The target is an HTH merR-type domain-containing protein from unclassified Nitrosomonadales, possibly a single domain of it.

Target sequence: MSSKTHVCIDELAALLGISEAEVLEYEKLGAIPPSEPHYLPGDTRRIYPRQEALEMWADWKSYCEFLDEEGGTNHANH

Starting nanobody, numbered sequentially along the chain: QVQLQESGGGLVQAGGSLRLSCAASGTISGISLMGWYRQAPGKERELVAGITKYGFTSYADSVKSRFTISRDNAKNTVYLQMNSLKPEDTAVYYCAAWDFRLKRLTYWGQGTQVTVSS

Predicted complex (target, then binder):
């Protein structure tokens, strides 16, 4: 269990069980929080808030399950 | 246990507006989605609008563009702004909350009456 506050895209993808390309797509859709600049000087990698990303992703999955149970469309309001 | 308390219902003329509120209290950590259902006399309960903690929304087609759902997570409160009300919107409006572990709407408020007169 990591206690890091932020993670790079490769670790976030692993935590969520999706590809890095999917992380970027879901960020665009609003299912993953926007990336932030790395806190270390000179590091050009983008980072994600770990806990918020896990919570928002779980929220997105619950939303999808709700839509499936209601028999509705799989729309998200973006 | 989770308690849902609705407020804001009432009588309004067609074309008018109302704002419903639903405050959640208790052991709310299991709640991900909250929303509004309505039931008119002789009809089945139907989804009006729902919103998740992070802002994913769903609306019934009959209320799109007229109703707006919003959520204040600090207050654990969900709001339904109802504009351009029609007599067909007359119903008891129920707040409901999704339990992510049971994967169903487990918690329901007691309901608030909305009556739209022509």
């Amino acid at each position: 269990m990591s206690s890091k506050t932020h993670v790079c895209i490769d670790e976030l993808a692993a935590l969520l069980g999706i590809s890095e390309a999917e992380v970027l797509e879901y960020e665009k859709l609003g299912a993953i929080p926007p990336s932030e600049p790395h806190y270390l000087p000179g590091d050009t990698r983008r980072i994600y808030p770990r806990q918020e990303a896990l919570e928002m992703w779980a929220d997105w999955k619950s939303y999808c399950e709700f839509l499936d149970e209601e028999g509705g469309t799989n729309h998200a309001n973006h | 246990q989770v308690q849902l308390q609705e407020s804001g219902g009432g009588l309004v003329q067609a074309g008018g507006s109302l704002r419903l509120s639903c405050a959640a209290s208790g052991t709310i950590s299991g709640i991900s989605l909250m929303g509004w259902y309505r039931q008119a006399p002789g009809k089945e309960r139907e989804l009006v609008a729902g919103i998740t903690k992070y802002g994913f929304t769903s609306y019934a087609d009959s209320v799109k563009s007229r109703f707006t759902i919003s959520r204040d997570n600090a207050k654990n409160t969900v709001y339904l702004q109802m504009n351009s009300l029609k007599p067909e919107d007359t119903a008891v409006y129920y707040c409901a909350a999704w339990d992510f572990r049971l994967k169903r709407l487990t918690y329901w408020g007691q309901g608030t009456q909305v009556t739209v007169s022509s």

Every structure and binding outcome here comes from computation, and none has been measured.

The first design makes the swap R104G in the binder's CDR3, where the arginine only grazes the target's E69. I would call R104G a heavy loss for predicted binding, and the starting sequence remains the reference. The variant yields no reliable model of the complex. So faint a contact hardly explains this, though arginine may complement the acidic target surface, or glycine may leave the loop too flexible.

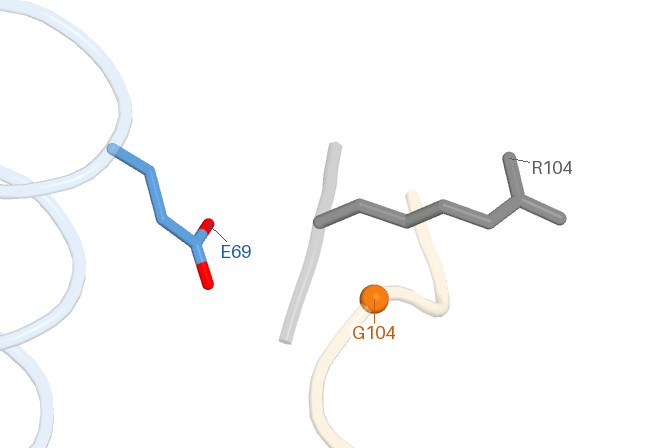
R104G beside target E69, with the old side chain in gray, the new one in orange and target residues in blue. Dashes in these pictures mark polar contacts in a single prediction; the text goes by what most predictions agree on, which may be fewer bonds.

F56W changes a CDR2 phenylalanine that rests against the target's G30, A31, D59, W60 and Y63. Where this swap is made, predicted affinity climbs, and the design becomes the reference. Tryptophan gives up D59, keeps the other partners and adds the target's L29, A76 and H78. Its larger ring system probably fills this mostly hydrophobic site more completely.

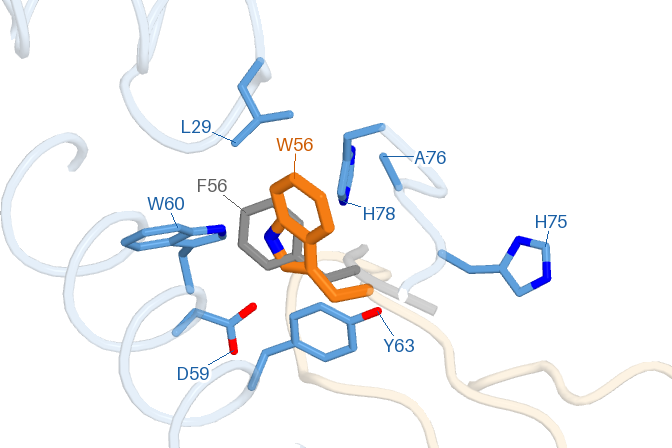
F56W among target residues L29, D59, W60, Y63, H75, A76 and H78.

Y59K replaces a CDR2 tyrosine that has no persistent contact with the target. In this variant, predicted recognition is about equal to that of the reference, which stands. Lysine finds no lasting partner either, so its charge is presumably too far from the target's acidic groups to matter.

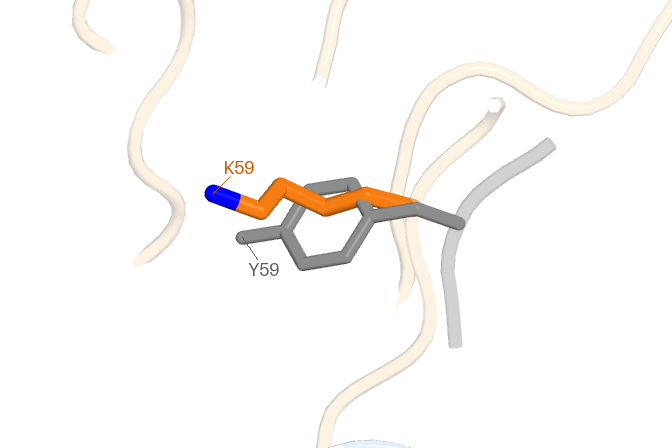
Y59K, with no target residue near enough to be drawn.

The next design combines Y54H/G55R/L105I. In CDR2, Y54 hydrogen-bonds to the target's E55, lies against E55, M56 and D59, and makes backbone hydrogen bonds to D59 and H78. Its neighbour G55 brushes the target's D59, N77 and H78, while L105 in CDR3 brushes E70. Once these swaps are introduced, the nanobody is predicted to be a much weaker binder, and none is kept. No dependable pose emerges. Y54 has the most contacts to lose, but this design cannot apportion the blame.

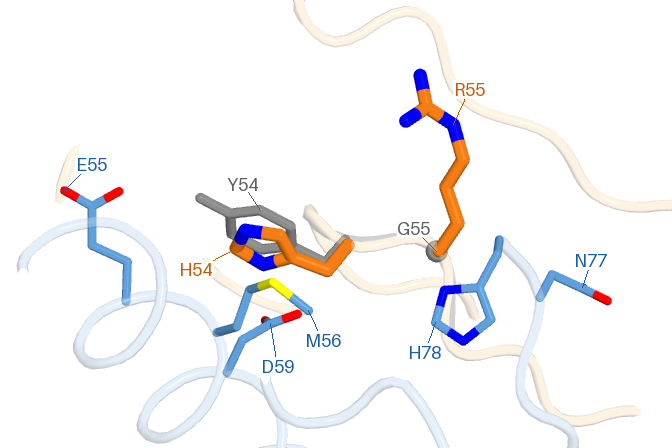
Y54H and G55R with target residues E55, M56, D59, N77 and H78.

Y54G, made alone, removes the ring that lies on the target's E55, M56 and D59, together with the hydroxyl that bonds to E55. I would count it a severe loss for modelled binding, leaving the reference as it is. The complex again cannot be modelled with confidence. Glycine could still form backbone hydrogen bonds, so the missing side chain, perhaps with added loop flexibility, is the likely cause.

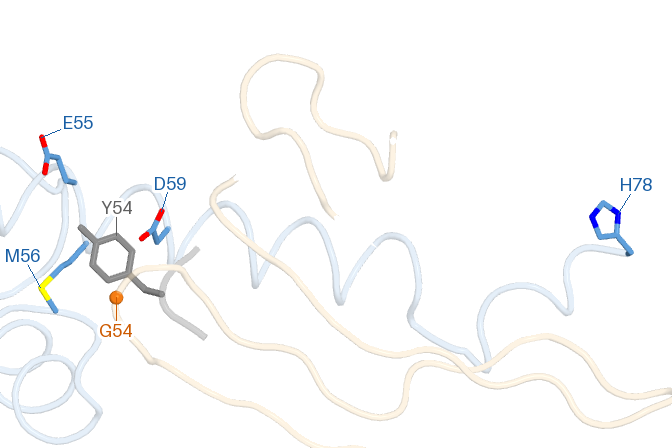
Y54G with target residues E55, M56, D59 and H78.

G55R is also tried alone, at the glycine that lightly touches the target's D59, N77 and H78. With this swap, predicted affinity slips, and the glycine stays. Arginine only skims D59 and N77 and forms no salt bridge. The loop may favor a backbone shape that glycine adopts more easily. The loss is milder than with Y54H/G55R/L105I, suggesting that the other swaps contributed there.

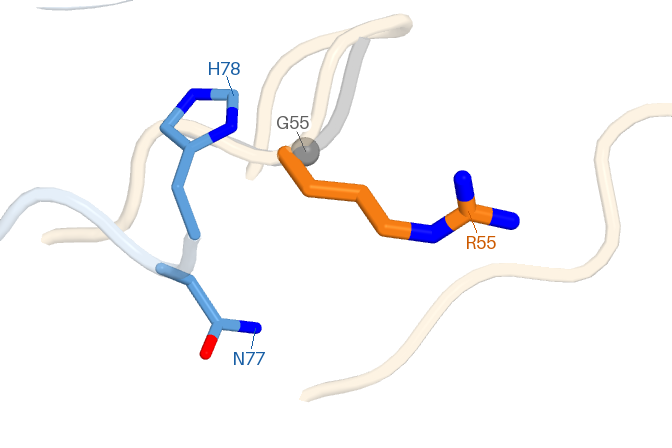
G55R beside target N77 and H78.

S58L alters a CDR2 serine in marginal contact with the target's Y63, F66 and L67. In the S58L variant, computed recognition improves on the reference, and this design takes its place, carrying F56W/S58L. Leucine settles against the target's F66, L67 and N74. A nonpolar side chain plausibly suits this hydrophobic face of the helix better than a hydroxyl does.

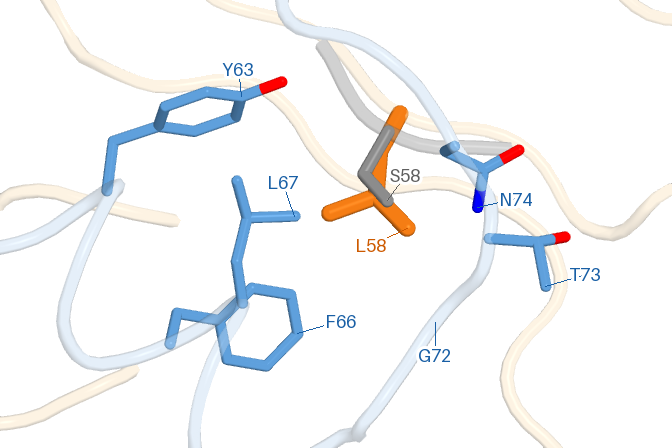
S58L with target residues Y63, F66, L67, G72, T73 and N74.

Y54F takes only the hydroxyl from the binder's tyrosine, which bonds to the target's E55 while the ring covers E55, M56 and D59. Once it is introduced, the nanobody is expected to bind neither more tightly nor more weakly, and the reference is unchanged. Phenylalanine loses the bond to E55 but retains the packing and the backbone hydrogen bond to D59. The ring therefore appears to be the useful part.

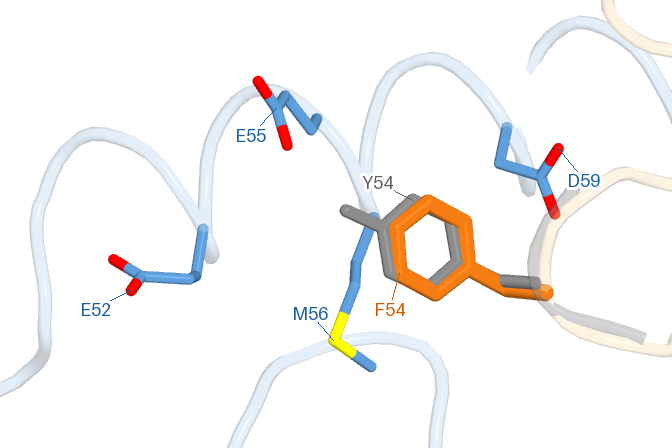
Y54F with target residues E52, E55, M56 and D59.

W56Y/T57Y/Y59H changes three CDR2 positions together. In the reference, W56 sits against the target's L29, A31, W60, Y63, A76 and N77. The backbone of T57 hydrogen-bonds to the target's Y63 and N77, and that of Y59 to N74. I would judge this combination a major loss for predicted binding, and it is discarded. It gives no trustworthy pose. A smaller, more polar ring at 56 or crowding at 57 could be responsible, but the effects cannot be separated.

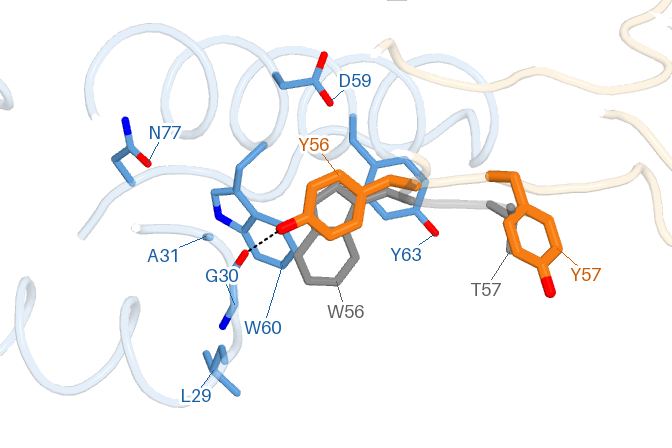
W56Y and T57Y with target residues L29, G30, A31, D59, W60, Y63 and N77.

K53R exchanges one basic residue for another in CDR2, where the lysine's backbone hydrogen-bonds to the target's D59. Where it is made, modelled affinity is essentially preserved, and the reference keeps its lysine. Arginine makes the same bond and adds nothing, as one might expect of a main-chain contact.

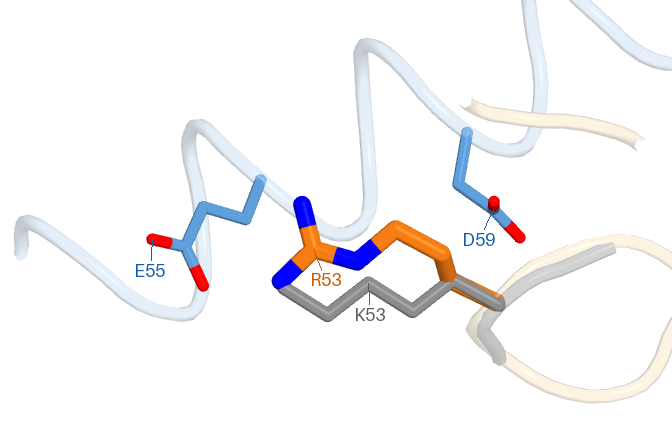
K53R near target E55 and D59.

Y54H now appears on its own, replacing the tyrosine that bonds to and packs along the target's E55, M56 and D59. In this variant, predicted recognition is far poorer than in the reference, and the swap is dropped. No credible binding mode is found. Aromatic character is evidently not enough, perhaps because histidine is smaller and more polar than tyrosine or phenylalanine. This swap could by itself account for the outcome of Y54H/G55R/L105I, although the background differs.

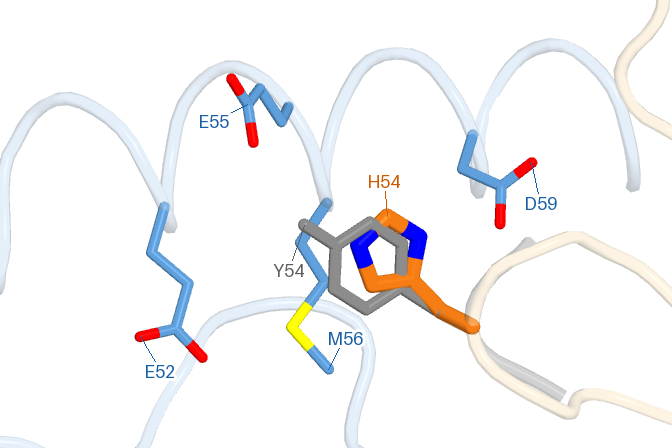
Y54H with target residues E52, E55, M56 and D59.

Y54N puts an amide in place of the same ring over the target's E55, M56 and D59. With asparagine introduced, the nanobody becomes a far weaker binder in the prediction, so tyrosine remains. Asparagine still touches D59 and keeps the backbone bond to it, but no longer reaches E55 or M56. Taken together, the swaps at this position point to a need for a large, mostly nonpolar ring.

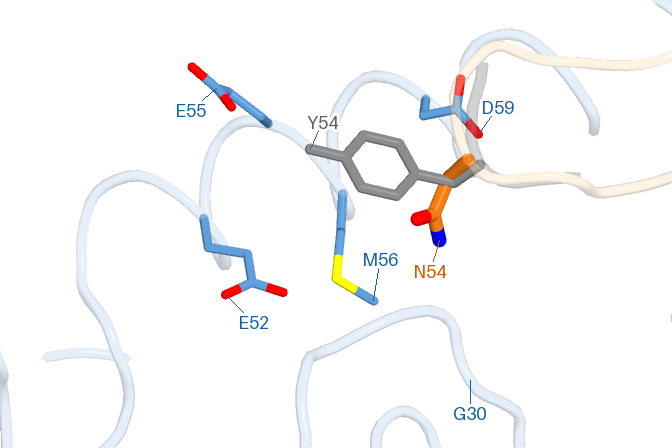
Y54N with target residues G30, E52, E55, M56 and D59.

Y59V revisits the binder's Y59, whose backbone hydrogen-bonds to the target's N74 in the current reference. I would call it neutral for predicted binding, and it is not adopted. Valine has no lasting contact with the target, which suggests that the bond to N74 is worth little.

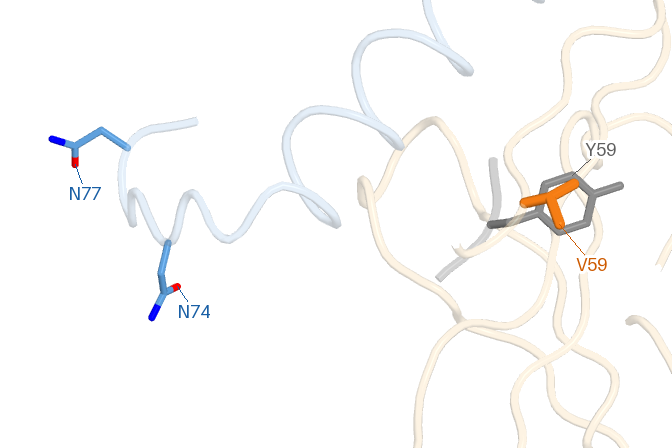
Y59V near target N74 and N77.

Y59F keeps the ring at that position, where the tyrosine's only steady link is the backbone bond to the target's N74. Under this swap, computed affinity holds about level, and the reference stands. The bond disappears here too. Since lysine, valine and phenylalanine are all tolerated, this side chain seems to lie outside the working interface.

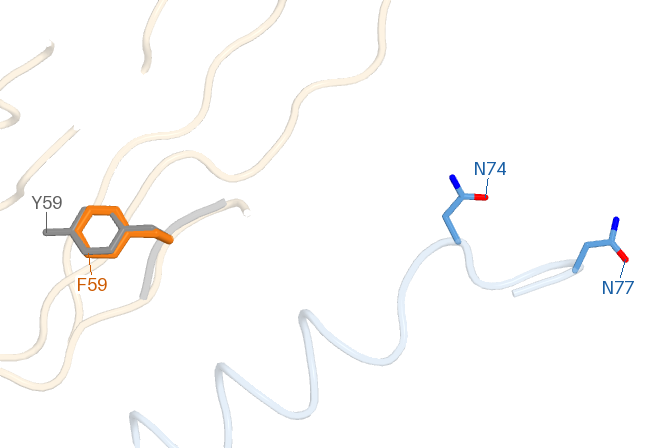
Y59F near target N74 and N77.

Another design joins Y54F/L58A/F100V. Beforehand, Y54 engages the target's E55, M56 and D59, L58 leans on F66, L67 and N74, and F100 in CDR3 just reaches S62 and E65. In this variant, predicted recognition is better than in the reference, and all three swaps are carried forward alongside F56W. F54 keeps the packing and the backbone bond to D59, A58 only grazes the target's Y63, F66 and L67, and V100 only grazes S62. These thinner contacts do not explain the gain. Y54F was neutral alone, which hints at the other two swaps or the combination, but neither is tested separately.

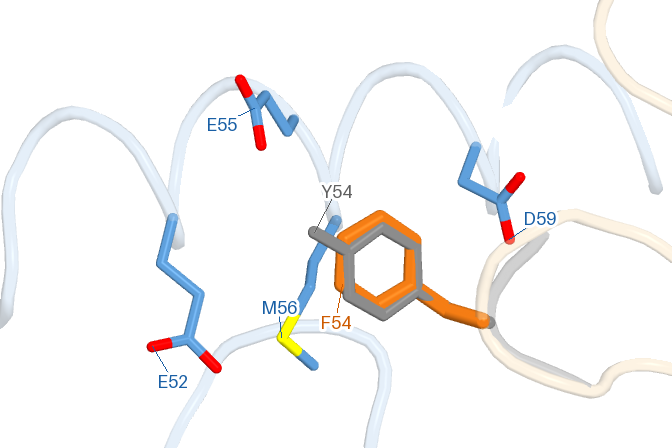
Y54F with target residues E52, E55, M56 and D59.

K53R is tried on this new reference, in which the lysine still bonds to the target's D59 through its backbone. Once arginine is introduced, the nanobody is predicted to be no tighter and no weaker a binder, and lysine is retained. The same bond persists, so the two basic residues look interchangeable in both backgrounds.

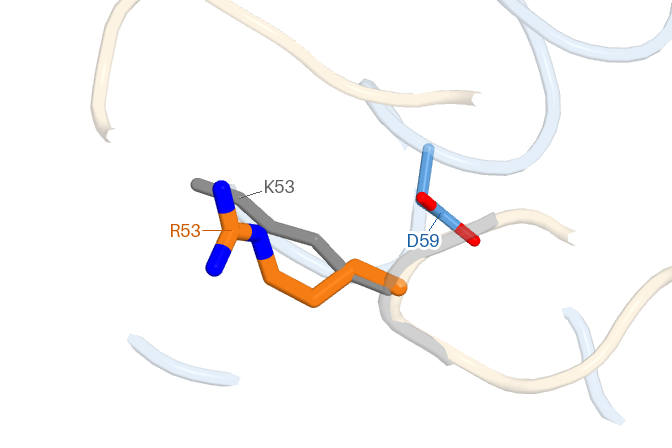
K53R beside target D59.

G30N changes the binder's own G30, a CDR1 residue with no steady hold on the target. I would rate it neutral for modelled binding, and the reference is unchanged. Asparagine likewise makes no regular contact, and the loop apparently has room for it.

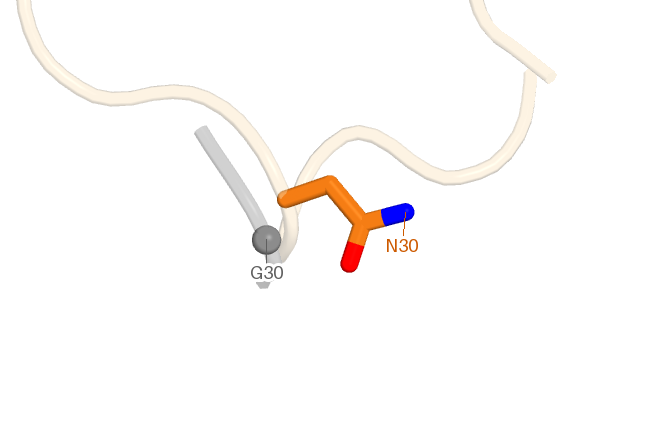
G30N, with no target residue within drawing distance.

W56I substitutes a branched aliphatic side chain for the tryptophan lodged against the target's L29, A31, W60 and Y63. Where this swap is made, predicted affinity falls steeply, and tryptophan stays. Isoleucine touches W60 and Y63 but loses L29 and A31, and the backbone bond from the binder's T57 to Y63 also goes. Hydrophobicity alone seems insufficient, and a broad ring is probably needed to span the site and seat the neighbouring backbone.

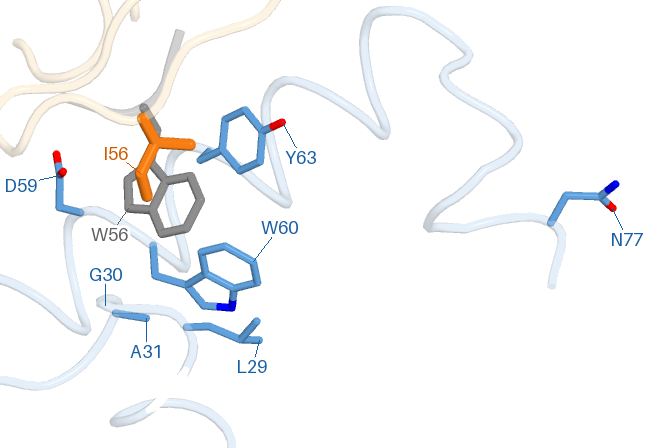
W56I among target residues L29, G30, A31, D59, W60, Y63 and N77.

The best design overall carries Y54F/F56W/S58A/F100V relative to the start. It is predicted to bind far better than the starting nanobody, and its interface is modelled with confidence.

Its sequence is: QVQLQESGGGLVQAGGSLRLSCAASGTISGISLMGWYRQAPGKERELVAGITKFGWTAYADSVKSRFTISRDNAKNTVYLQMNSLKPEDTAVYYCAAWDVRLKRLTYWGQGTQVTVSS

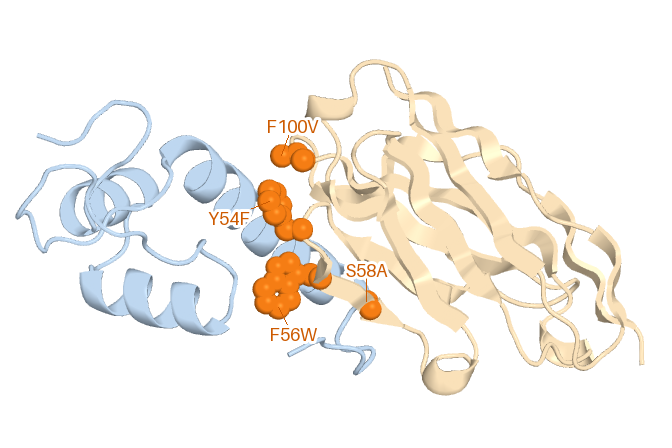
The whole final complex, with the target in pale blue, the binder in pale orange and side chains that differ from the start as orange spheres.

The predictions favor a binder that lays two large aromatic side chains from CDR2 on the target's helical surface. Position 56 does best with tryptophan, bridging the target's L29 and A31 to W60 and Y63. Position 54 needs phenylalanine or tyrosine over the target's E55, M56 and D59, with the hydroxyl optional. Around these rings, the binder's T52 and the backbones of K53 and F54 hydrogen-bond to the target's D59, while T57 bonds to Y63 and N77. At position 58, leucine improves on serine, and alanine serves in the best combination.

The rest of the modelled interface was not varied, so its preferences are less certain. The binder's L33, L47 and W98 gather on the target's F66, with W98 also covering E65 and E69. Its S32 and Y37 hydrogen-bond to the target's S62 and E70 respectively, and K103 forms a salt bridge with E65.

The predictions disfavor small or polar residues at binder position 54, isoleucine at 56, arginine at 55 and glycine in place of R104, however slight that arginine's contact appears. Positions 30 and 59 tolerate the swaps tried, as does 53 with either basic residue, but without gain. Despite the target's many acidic residues, added positive charge brings no predicted benefit where it is tried, and the clearest single gains come from better nonpolar packing.